The binder covers a helical face and the adjoining loops and strand of a winged helix-turn-helix domain-containing protein from Faecalibacillus faecis. This surface mixes exposed hydrophobic side chains with acidic ones, and the binder is an antibody Fv.

Target sequence: MNDRLNDRLNDRLNDRLNDRLNDRLNSSMKGILEQLYIDPGYSVTELSKLLGISRTTVSNSIKKLKNQGIIERVGNNKKGYWKIKR

Starting design: VH: QVQLQQSGPGLVKPSQTLSLTCGISGDSISASLPAWNWLRQSPSRGLEWLGRTRYLGGVENDYAVSMKSRITINPDTSRNQFSLQLNSVTPEDTAVYYCARLATSSYYLGTYNGHVWGRGTLVTVSS VL: QSVLTQPPSASGTPGQRVTISCSGSSSNIGRNIVNWYQQVPGKPPKLLIYYNNSRPSGVSDRFSGSKSGTSASLAISGLQSEDEADYYCEAFDFSLMSFVFGGGTKLTVL

Binder residues carry H: or L: for the heavy or light chain, while target residues have no prefix. Numbering is sequential along each chain. At the start, CDR-L3 gathers around I38, CDR-H2 reaches from Y37 to Y81, and CDR-H3 meets D39 and E46. All structures and binding effects here are computed, and only experiments could confirm them.

## Round 1: L:R31L

Leucine replaces L:R31 in CDR-L1, which forms a salt bridge with E34 and a backbone hydrogen bond to Q35. If tested, this variant should come out about level with the starting design. The pose shifts, and leucine only grazes Q35 and L50. H:R52 gains a hydrogen bond to the Y37 backbone, while H:S106 loses its backbone bond to E46. The salt bridge seems dispensable, but the replacement is not kept.

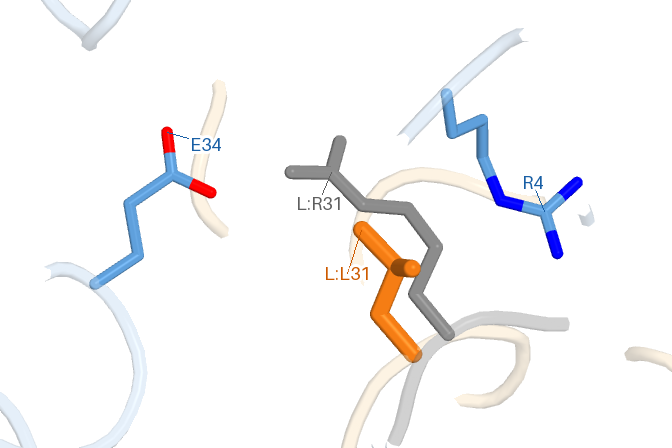
L:R31L is shown with R4 and E34, with the old side chain gray, the new one orange and target residues blue. These views use one predicted model apiece and draw its polar contacts as dashes; the discussion ignores those that don't recur across predictions.

## Round 2: H:Y107K

H:Y107 in CDR-H3, which rests against K79, becomes lysine. The predicted interaction gains strength over the starting design, and H:Y107K is carried forward. In a shifted pose, lysine hydrogen-bonds to the G80 backbone and H:R52 to the Y37 backbone. These bonds may outweigh the cost of approaching the positively charged R73.

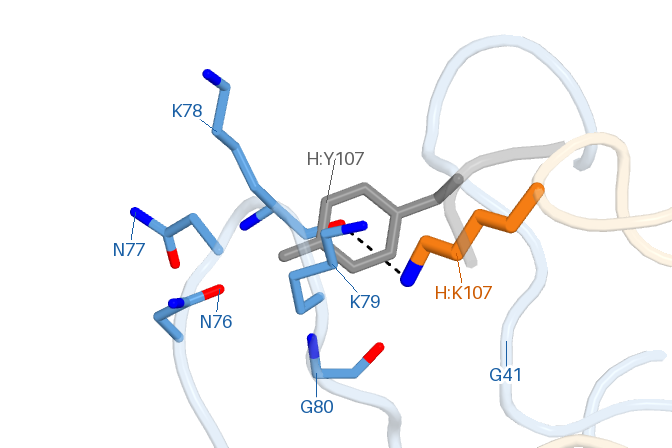
H:Y107K is shown with G41 and the stretch from N76 to G80.

## Round 3: H:S106N

Asparagine replaces H:S106 in CDR-H3, which hydrogen-bonds to E46 through both backbone and side chain. As modeled, this appears to leave binding essentially unaffected, so serine stays. Asparagine keeps the backbone bond and lies against E46, perhaps offsetting the lost hydroxyl bond.

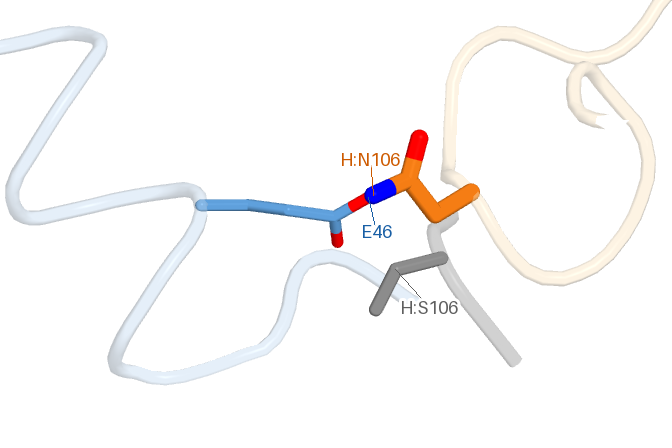
H:S106N is shown with E46.

## Round 4: H:G57K

H:G57 in CDR-H2, whose backbone hydrogen-bonds to Y81, becomes lysine. Assessed against the target, the variant gives a predicted gain in affinity and becomes the best design so far. Lysine keeps that bond, forms a salt bridge with E72 and lies along V74 and K83. The neighboring H:L56 adds a backbone bond to K83. The long, positive side chain probably helps by reaching strand residues that glycine cannot.

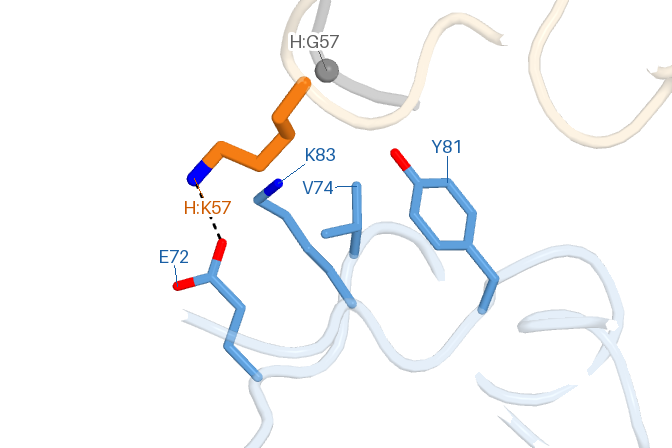
H:G57K is shown with E72, V74, Y81 and K83.

## Round 5: H:L56I

Isoleucine replaces H:L56 in CDR-H2, which sits against P40 and Y81 and bonds to K83 through its backbone. The mutant's predicted binding is diminished, so leucine stays. Isoleucine retains these contacts and also presses against K83, so the contacts do not explain the loss.

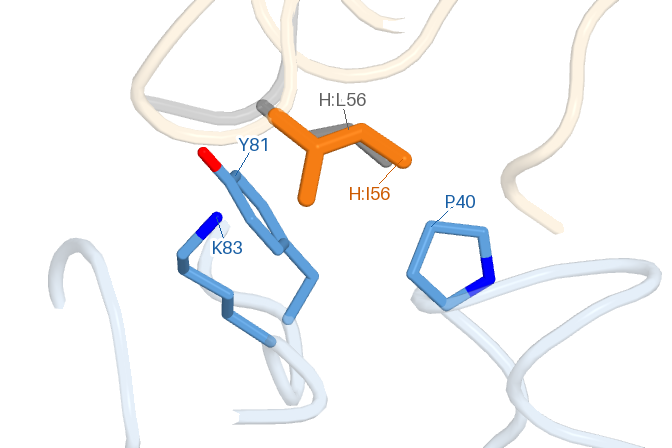
H:L56I is shown with P40, Y81 and K83.

## Round 6: H:T104Y

H:T104 in CDR-H3, which touches and hydrogen-bonds to D39, becomes tyrosine. In comparison to the best design so far, this binder shows no clear change in computed affinity and is set aside. Tyrosine meets I38 and Y42 and bonds to D39 through its backbone, apparently an even trade for threonine's side-chain bond.

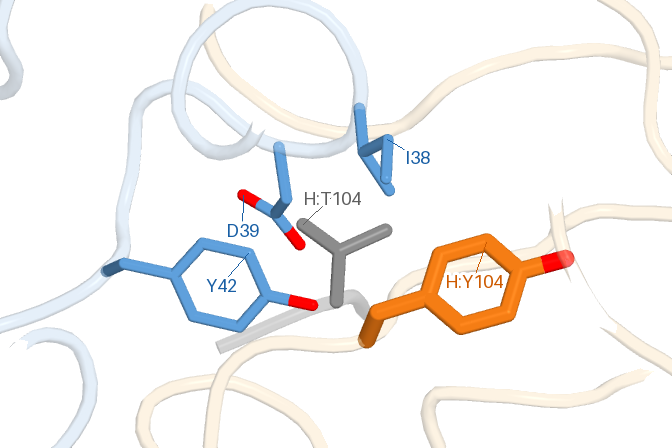
H:T104Y is shown with I38, D39 and Y42.

## Round 7: H:S105G

Glycine replaces H:S105 in CDR-H3, which touches G41 and makes a backbone hydrogen bond to D39. In a test, it would be expected to roughly match the best design so far, and serine stays. The pose shifts, leaving glycine in faint contact with D39 and E46. L:M97 now touches target residue L9, which may compensate.

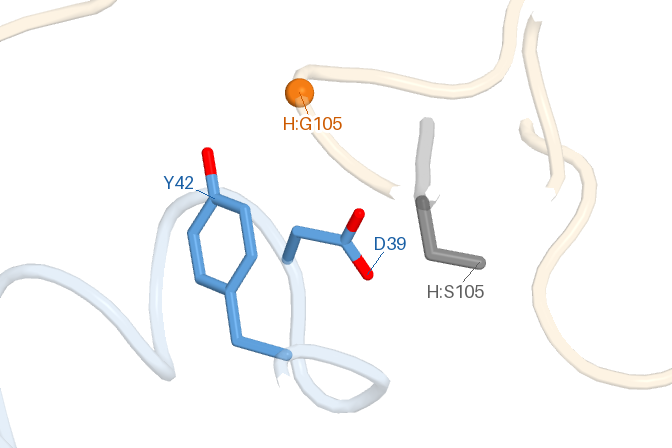
H:S105G is shown with D39 and Y42, with the old binder laid onto the new pose.

## Round 8: H:T104R

H:T104, hydrogen-bonded to D39, now becomes arginine. The modeled interaction keeps about the same strength, and the replacement is dropped. Despite its complementary charge, arginine forms no salt bridge with D39 and only brushes it and I38. This suggests that threonine's bond contributes little.

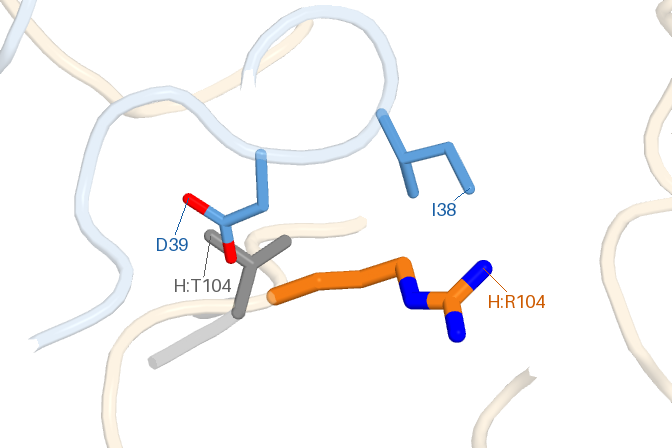
H:T104R is shown with I38 and D39.

## Round 9: H:T104H

Histidine takes the place of H:T104 against D39. In the model, binding appears largely unaffected, and threonine remains. Histidine contacts I38 and D39 and makes a backbone bond to D39, which also gains a bond from H:S105. The position seems to tolerate quite different side chains.

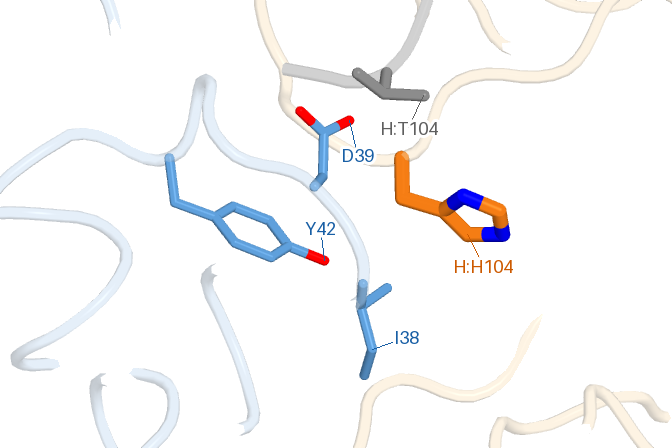
H:T104H is shown with I38, D39 and Y42.

## Round 10: H:S32E

H:S32 in CDR-H1, which lies against Y81, becomes glutamate. Evaluated against the target, the variant has about the same predicted affinity and is not kept. Glutamate hydrogen-bonds to Y81, and H:S105 gains a bond to D39. The cost of drawing a carboxylate out of water may cancel these additions.

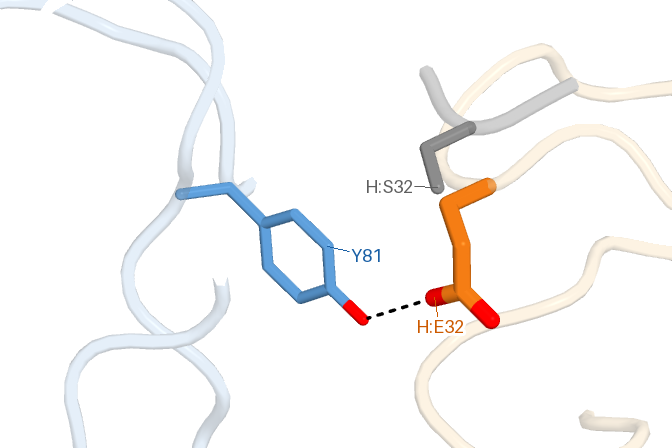
H:S32E is shown with Y81.

## Round 11: L:I33F

Phenylalanine replaces L:I33 in CDR-L1, which touches only L50 on the target. Compared with the best design so far, this binder shows a predicted gain in affinity, and L:I33F is carried forward. The ring spans Y42, E46, K49 and L50, while L:Y51 gains a hydrogen bond to D39. A broad, flat side chain probably covers this junction of loop and helix more fully.

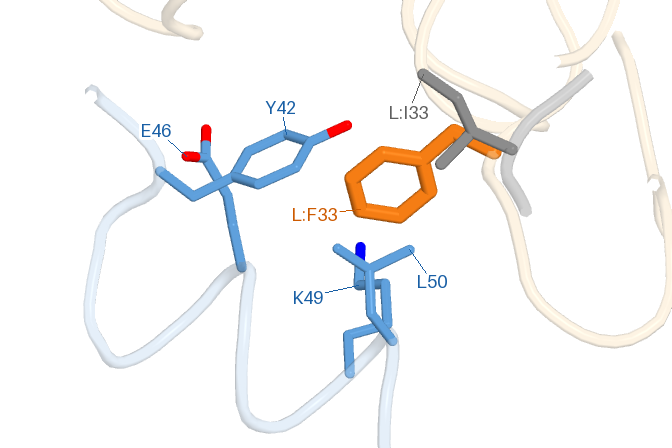
L:I33F is shown with Y42, E46, K49 and L50.

## Round 12: L:R31D

L:R31, which pairs with E34 and bonds to Q35, becomes aspartate. If tested, the variant is expected to fall far behind the best design so far, so arginine stays. It cannot be placed reliably on the target, leaving its contacts unknown. Since leucine is tolerated here, repulsion from E34 is a likelier cause than the missing salt bridge alone.

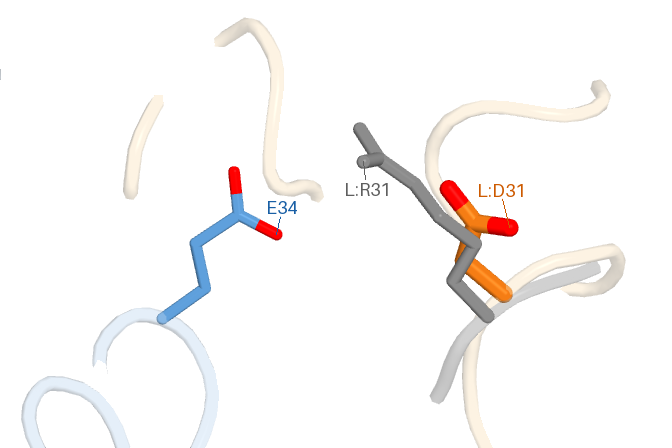
L:R31D is shown with E34, with the variant laid onto the earlier design's pose.

## Round 13: H:L56Y

Tyrosine replaces H:L56, which contacts P40, Y81 and K83. The computed interaction loses strength, and leucine is retained. Tyrosine touches Y81 and K83 but gives up P40 and the backbone bond, and H:K57 no longer rests on K83. Together with the isoleucine result, this suggests that leucine's particular shape matters.

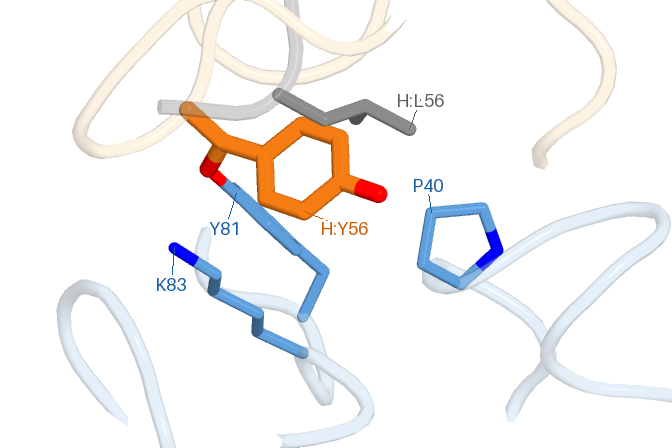
H:L56Y is shown with P40, Y81 and K83.

## Round 14: H:R52P

H:R52 in CDR-H2, which hydrogen-bonds to the backbone of Y37 and I38, becomes proline. The modeled replacement appears to impair binding severely and is discarded. The binder adopts a different pose, in which proline has no stable contact with the target. Proline cannot donate arginine's hydrogen bonds and may also distort the binder's backbone.

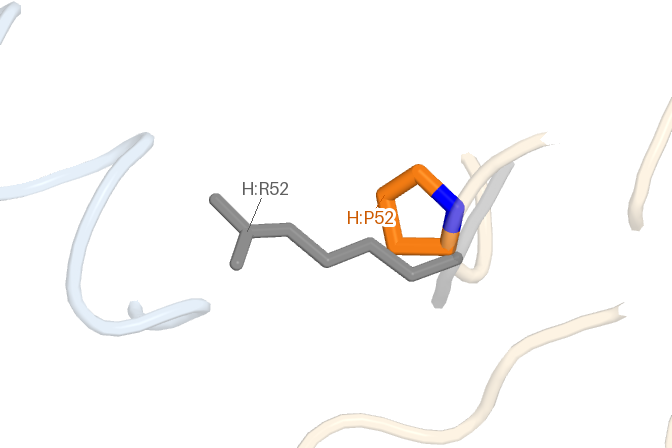
H:R52P is shown with the old binder laid onto the new pose and no target residue near enough to draw.

## Round 15: L:F33M

Methionine replaces L:F33, which covers Y42, E46, K49 and L50. Predicted binding is diminished in this mutant, so phenylalanine stays. Methionine reaches only K49 and L50, and the bonds from L:R31 to Q35 and L:Y51 to D39 disappear. H:L33 gains contact with G41 and H:E60 pairs with R86, but these apparently do not make up for the ring.

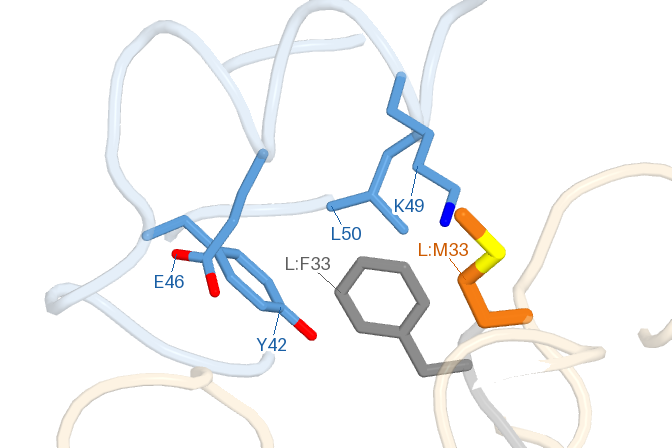
L:F33M is shown with Y42, E46, K49 and L50.

## Round 16: H:K57R

H:K57, which pairs with E72, touches V74 and K83 and bonds to Y81, becomes arginine. Relative to the best design so far, this binder shows essentially no change in predicted affinity, and lysine stays. Arginine makes the same contacts, suggesting that either long, positive side chain serves.

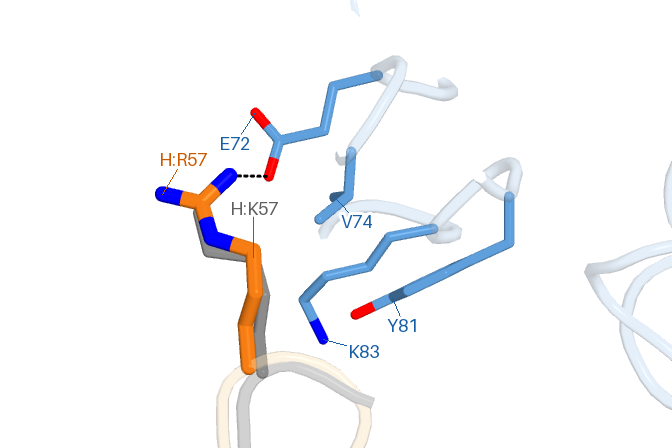
H:K57R is shown with E72, V74, Y81 and K83.

## The resulting design

The best design overall carries H:Y107K, H:G57K and L:I33F. It is predicted to bind far better than the start, with moderate confidence in the modeled interface.

Final design: VH: QVQLQQSGPGLVKPSQTLSLTCGISGDSISASLPAWNWLRQSPSRGLEWLGRTRYLKGVENDYAVSMKSRITINPDTSRNQFSLQLNSVTPEDTAVYYCARLATSSKYLGTYNGHVWGRGTLVTVSS VL: QSVLTQPPSASGTPGQRVTISCSGSSSNIGRNFVNWYQQVPGKPPKLLIYYNNSRPSGVSDRFSGSKSGTSASLAISGLQSEDEADYYCEAFDFSLMSFVFGGGTKLTVL

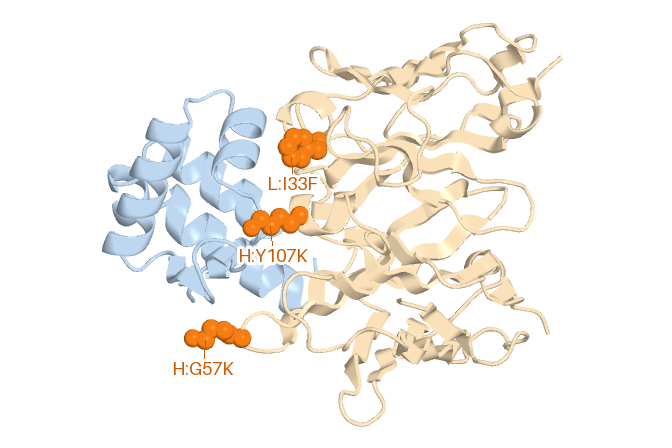
The whole final complex is shown with the target pale blue, the binder pale orange and side chains that differ from the start as orange spheres.

## What the target wants from a binder

The modeled interface centers on Y37 and I38. H:R52 and H:R54 hydrogen-bond to their backbone, while L:F92, L:F94, L:M97 and L:F99 supply hydrophobic contact. Of these binder residues only H:R52 is varied, and only to proline.

Around this center, the predictions favor an aromatic ring at L:33 over Y42 and the nearby helix, lysine or arginine at H:57 facing E72, and leucine at H:56 against P40 and Y81. They also prefer lysine to tyrosine at H:107, where it bonds to the target's loop backbone, at K78 in the final design. The replacements tried at H:32 and H:104 to H:106 make little predicted difference, even when they add contacts.

The predictions argue most strongly against aspartate at L:31 near E34 and proline at H:52. They also disfavor isoleucine or tyrosine at H:56 and giving up the ring at L:33.